# Nanobody substitutions against a Bordetella hinzii LysR family regulator

Target, a LysR family transcriptional regulator from Bordetella hinzii: MNRNLSLRHFRAFVAVAKTGSFTVAAKDLFLTQSALTATIQQFEEEIGFKLFDRSTRRVNLTAEAERFEAQAEHILRQFGLAPLLRTDQMA

Starting binder, a 120-residue nanobody (VHH): QVQLQESGGGLVQAGGSLRLSCAASGSTDSIVVMGWYRQAPGKEREQVAGILSSGSTTYADSVKGRFTISRDNDTVYLQMNSLKPEDTAVYYCAAFVLDRGREDYVRLYWGQGTQVTVSS

Residues are numbered sequentially along each chain, not by an antibody scheme. The site combined the target's N-terminal segment, including a short strand from R3 to L5, with a helical face running from E64 to F79. In the starting design, CDR3 residues V106 and L108 paired with the strand through backbone hydrogen bonds, while binder F96 sat among target L5, F10, F68 and I75. CDR1 and CDR2 lay against the helical face around target Q71 and H74, and framework residue Y37 rested on target F49.

All structures and binding effects described here were predicted by computation, and none was measured. Each candidate was made from the current lead, the best design up to that point, and compared with it.

## The CDR2 edge and the N-terminal strand

T58I scored about level with the starting design, which remained the current lead. In CDR2, T58 had only grazed target R67 and Q71, whereas isoleucine packed against both. The added contact brought no clear benefit in this background.

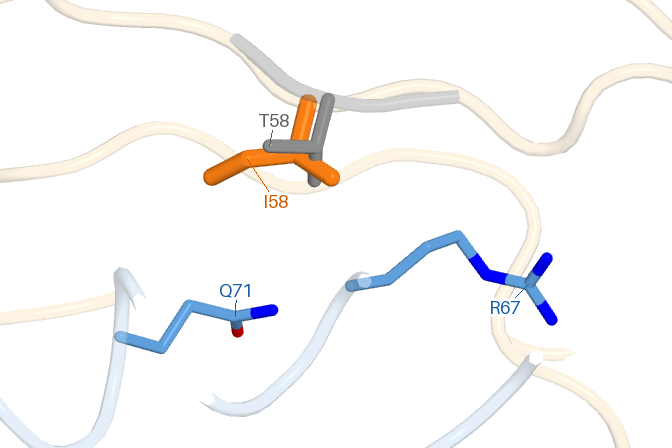
T58I beside target R67 and Q71, with the old side chain in gray, the new one in orange and target residues in blue. Only one of the repeated predictions is pictured each time, with dashes for its possible hydrogen bonds; some don't hold up in repeat predictions, and the text doesn't count them.

Y105T+R107N scored above the starting design and became the current lead. These CDR3 positions flank V106 along the target strand. Y105 had packed against target N4, and R107 had brushed target R3 and N4. Both new side chains hydrogen-bonded to N4, with T105 also keeping the packing. Short polar groups probably suited the target's asparagine amide, which can both donate and accept hydrogen bonds, but neither substitution could be credited alone.

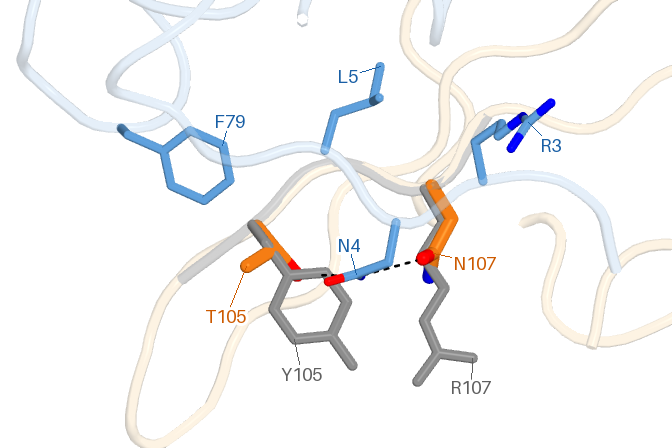
Y105T+R107N with target R3, N4, L5 and F79.

N107W scored below the current lead and was dropped. Tryptophan lay against target R3 and N4 in place of the asparagine's hydrogen bond, and binder T105 lost both its bond and its packing with N4. Binder D104 gained contact with target L7. The bulky ring appeared to disturb a polar arrangement worth more than the new packing.

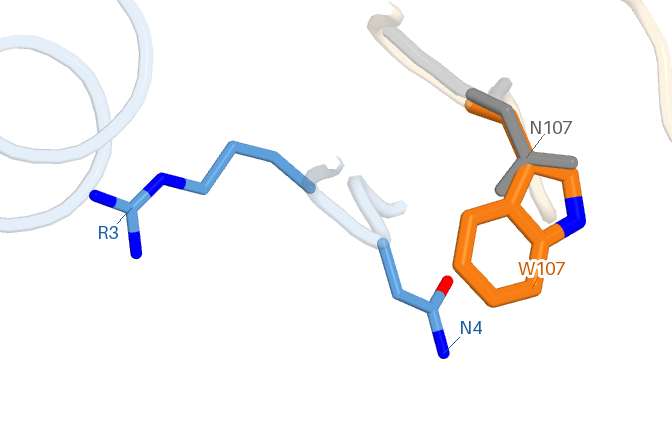
N107W next to target R3 and N4.

## CDR2 on the helical face and the body of CDR3

The candidate carrying S53G+V106T also scored below the current lead. In CDR2, S53 had hydrogen-bonded to target H74, while V106 in CDR3 had paired with the backbone of target L5 and packed against target F10. The nanobody now adopted a different pose, with G53 just reaching target M1, N2 and R3, and T106 making no stable contact. Either removing the serine hydroxyl or placing a polar group beside F10 could have been responsible.

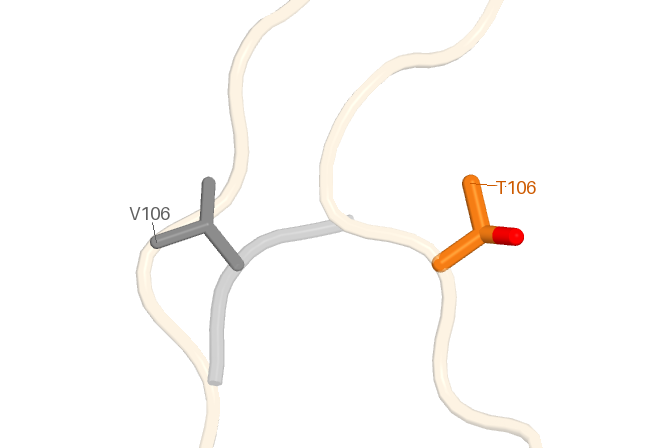
V106T, with the old binder laid onto the new pose and no target residue near enough to draw.

V97A scored above the current lead and was carried forward with Y105T+R107N. This CDR3 position made no stable contact with the target as either valine or alanine, so the contacts did not explain the gain. A smaller side chain may have helped the loop seat its neighbors F96 and L98.

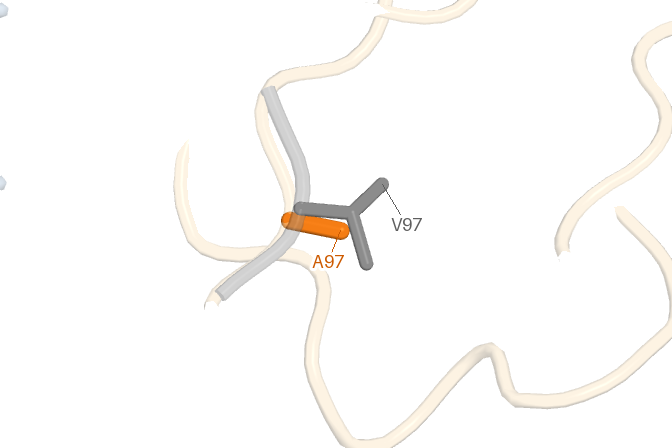
V97A, with no target residue close enough to be shown.

With S53Y, the design scored far below the current lead. Serine had supplied a hydrogen bond to target H74, and with tyrosine the nanobody could not be placed reliably on the target. Tyrosine also has a hydroxyl, but carries it much farther out on a large ring, which probably did not fit so close to the helix.

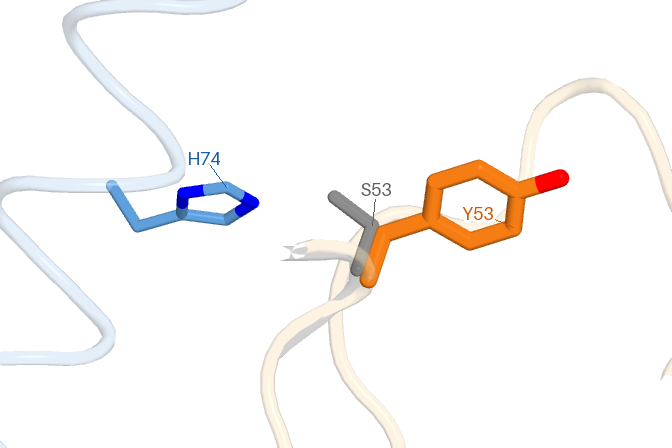
S53Y beside target H74.

L52S likewise scored far below the current lead. The CDR2 leucine had rested against target Q71 and H74, and the serine variant gave no dependable pose. Polar residues such as glutamine and histidine still offer carbon chains and ring faces for packing, and serine was probably too small and polar to cover them.

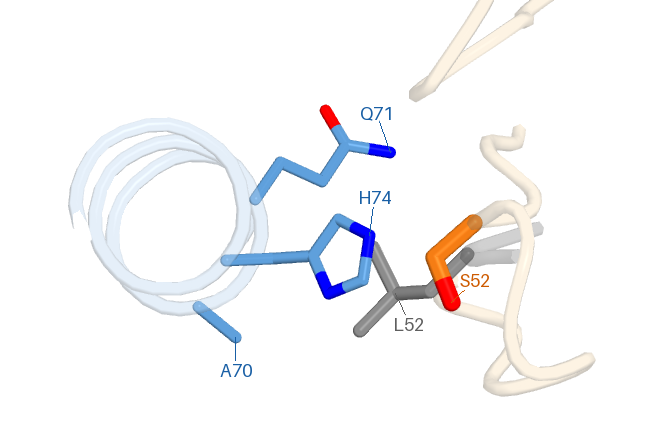
L52S with target A70, Q71 and H74.

T58I, now made on the design carrying V97A+Y105T+R107N, scored above the current lead and replaced it. As before, isoleucine turned a glancing approach to target R67 and Q71 into packing, plausibly along the nonpolar stems of their side chains. Those contacts did not explain why the outcome differed from the earlier attempt. The value of the substitution may have depended on the intervening CDR3 changes.

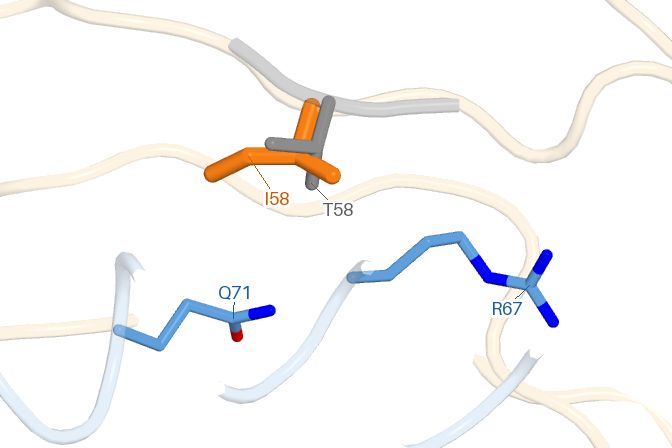
T58I alongside target R67 and Q71.

L52S+R100H scored far below this new lead. Binder L52 had packed against target Q71 and H74, while R100 in CDR3 had bonded to the backbone of target Q78 and leaned on target F79. No trustworthy pose emerged for the pair. Because L52S had already been damaging alone, the result said little about whether the shorter histidine could replace arginine.

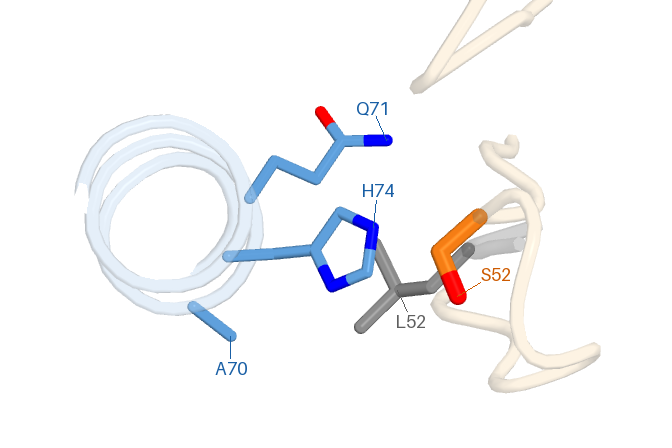
L52S near target A70, Q71 and H74.

## The hydrophobic patch and the polar contacts around it

F96V+L98Y scored far below the current lead. In CDR3, F96 had nestled among target L5, F10, F68 and I75, and L98 had covered target Q78 and F79. The variant's placement was too uncertain to assign new contacts. Valine may have left the hydrophobic patch underfilled, or tyrosine may have crowded the helix, and the two effects were not separated.

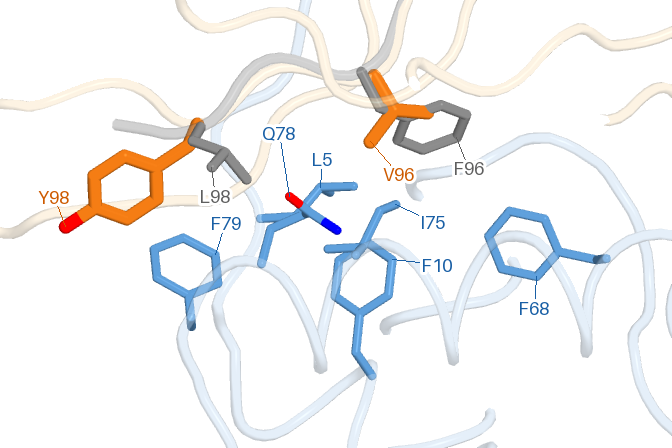
F96V+L98Y laid onto the earlier design's pose, with target L5, F10, F68, I75, Q78 and F79.

Combining S53L+N107Y gave a candidate that scored far below the current lead. It replaced two small hydrogen-bonding residues, the partners of target H74 and N4 respectively, with bulkier ones, and no reliable complex was predicted. This agreed with the separate losses from S53Y and N107W and suggested limited room, though the share of each substitution was unknown.

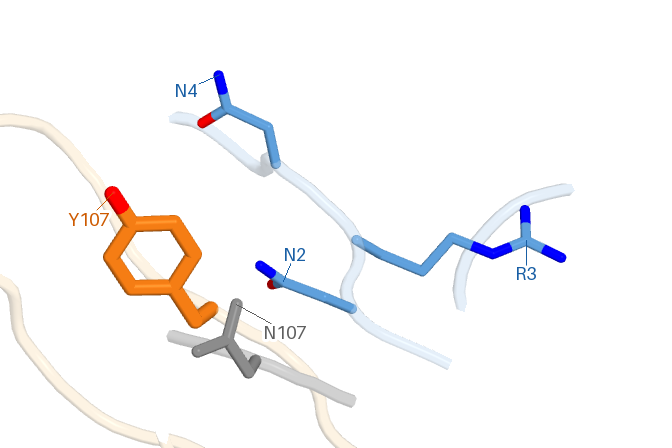
N107Y with target N2, R3 and N4.

T105S scored far below the current lead as well. Serine kept the hydrogen bond to target N4 but lost the packing that threonine had made against it. The two side chains differ by only a methyl group, which may have added contact while its branching helped hold CDR3 in an extended shape. Keeping the hydrogen bond was not enough.

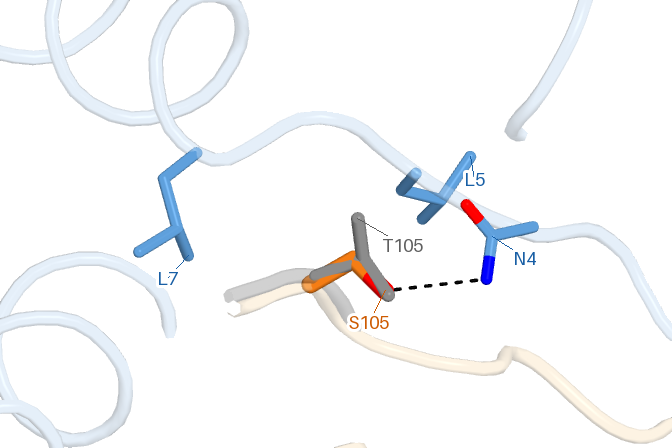
T105S beside target N4, L5 and L7.

The double substitution T105L+N107S scored far below the current lead. Both original side chains had hydrogen-bonded to target N4, and the variant could not be positioned with confidence. Leucine has no side-chain group for such a bond and serine has less reach than asparagine, so both links to N4 may have suffered.

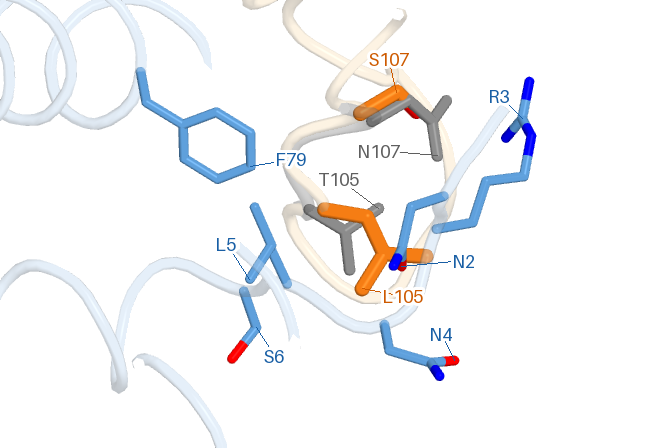
T105L+N107S with target N2, R3, N4, L5, S6 and F79.

With S53L+Y109H, the nanobody again scored far below the current lead. Binder S53 had bonded to target H74, and Y109, at the end of CDR3, had lain against target N2. The prediction did not settle on a credible pose. Leucine could not supply the serine's hydrogen bond, but this candidate alone could not show which substitution mattered.

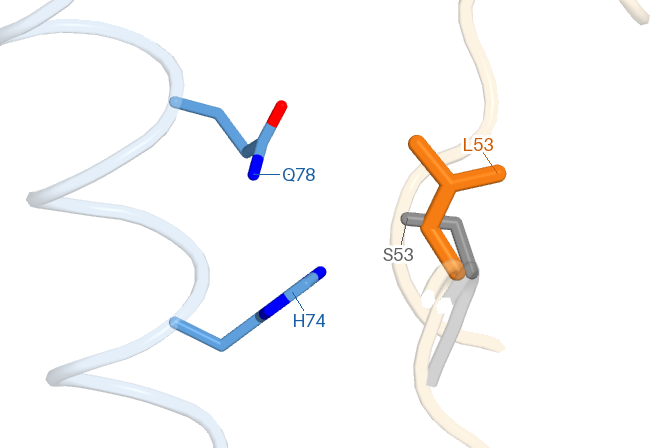
S53L next to target H74 and Q78.

Y109H by itself also scored far below the current lead. Histidine still packed against target N2, and the differences appeared elsewhere. Binder Q47 lost a backbone hydrogen bond with target R67, binder F96 lost contact with target L5, and binder R100 lost its bond to the backbone of target Q78. Binder D104 gained backbone pairing and packing with target L7. Tyrosine may therefore have helped align the wider interface, and its loss could have accounted for the preceding result without S53L.

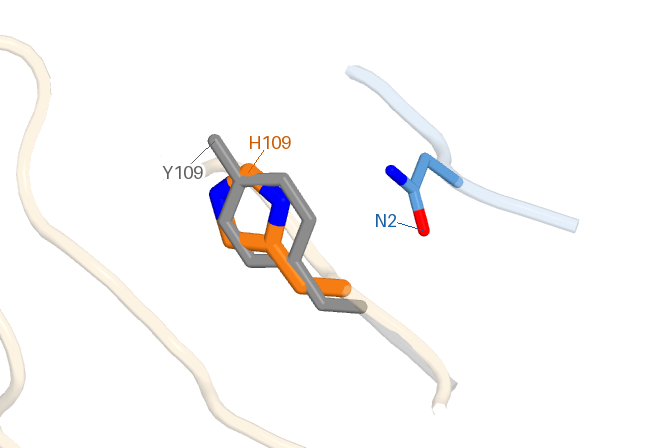
Y109H beside target N2.

N107P scored far below the current lead. Asparagine had hydrogen-bonded to target N4, whereas the proline variant had no well-defined placement. Proline lacks both the side-chain amide and a backbone NH, and its ring restricts the backbone. Sitting between binder V106 and L108, it probably distorted the segment that paired with the target strand.

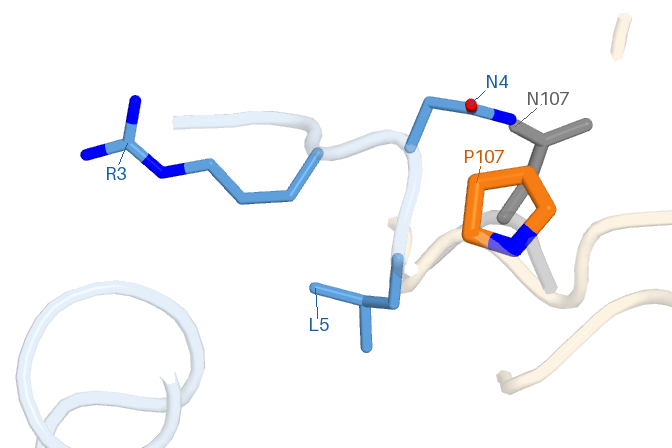
N107P laid onto the earlier design's pose, with target R3, N4 and L5.

The F96Y candidate scored far below the current lead. Tyrosine kept the packing against target L5, F10, F68 and I75, but binder T105 and N107 both lost their hydrogen bonds to target N4. A hydroxyl is costly to bury among nonpolar side chains, and accommodating it may have shifted CDR3 against the strand.

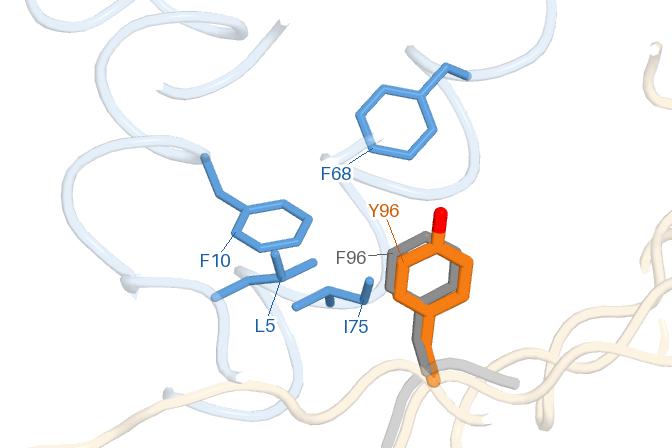
F96Y among target L5, F10, F68 and I75.

## The whole interface

The best design overall carried T58I+V97A+Y105T+R107N. It scored far above the starting design, and its interface was predicted with confidence.

Final sequence: QVQLQESGGGLVQAGGSLRLSCAASGSTDSIVVMGWYRQAPGKEREQVAGILSSGSTIYADSVKGRFTISRDNDTVYLQMNSLKPEDTAVYYCAAFALDRGREDTVNLYWGQGTQVTVSS

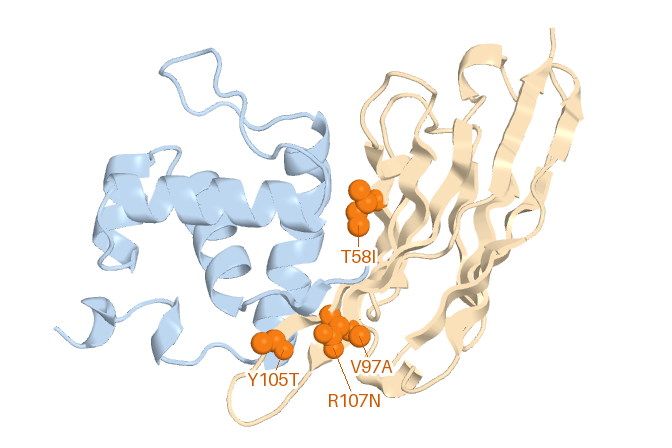
The final complex, with the target in pale blue, the binder in pale orange and side chains that differ from the start as orange spheres.

The predictions favored a binder whose CDR3 paired with the target's N-terminal strand while covering the adjacent hydrophobic patch. Binder V106 and L108 supplied the backbone pairing and nonpolar contact, F96 occupied the patch, and L98 and R100 reached target Q78 and F79. Facing target N4, the preferred side chains were short and polar, with threonine at binder position 105 and asparagine at 107. Tyrosine was favored over histidine at 109, and alanine over valine at 97 despite its lack of stable contact.

Along the helical face, the predictions favored leucine at binder position 52 and a small hydrogen-bonding serine at 53, both against target H74. Isoleucine at binder position 58 added packing on target R67 and Q71, although it helped only in the design with the revised CDR3.

For predicted binding, the binder changes to avoid were a large ring at 53 or 107, proline at 107, serine at 52 or 105, histidine at 109 and an added hydroxyl at 96. Even conservative substitutions at 96, 105 and 109 were costly while keeping some or all of their local contacts, so the predictions favored preserving the packing and the surrounding hydrogen bonds together.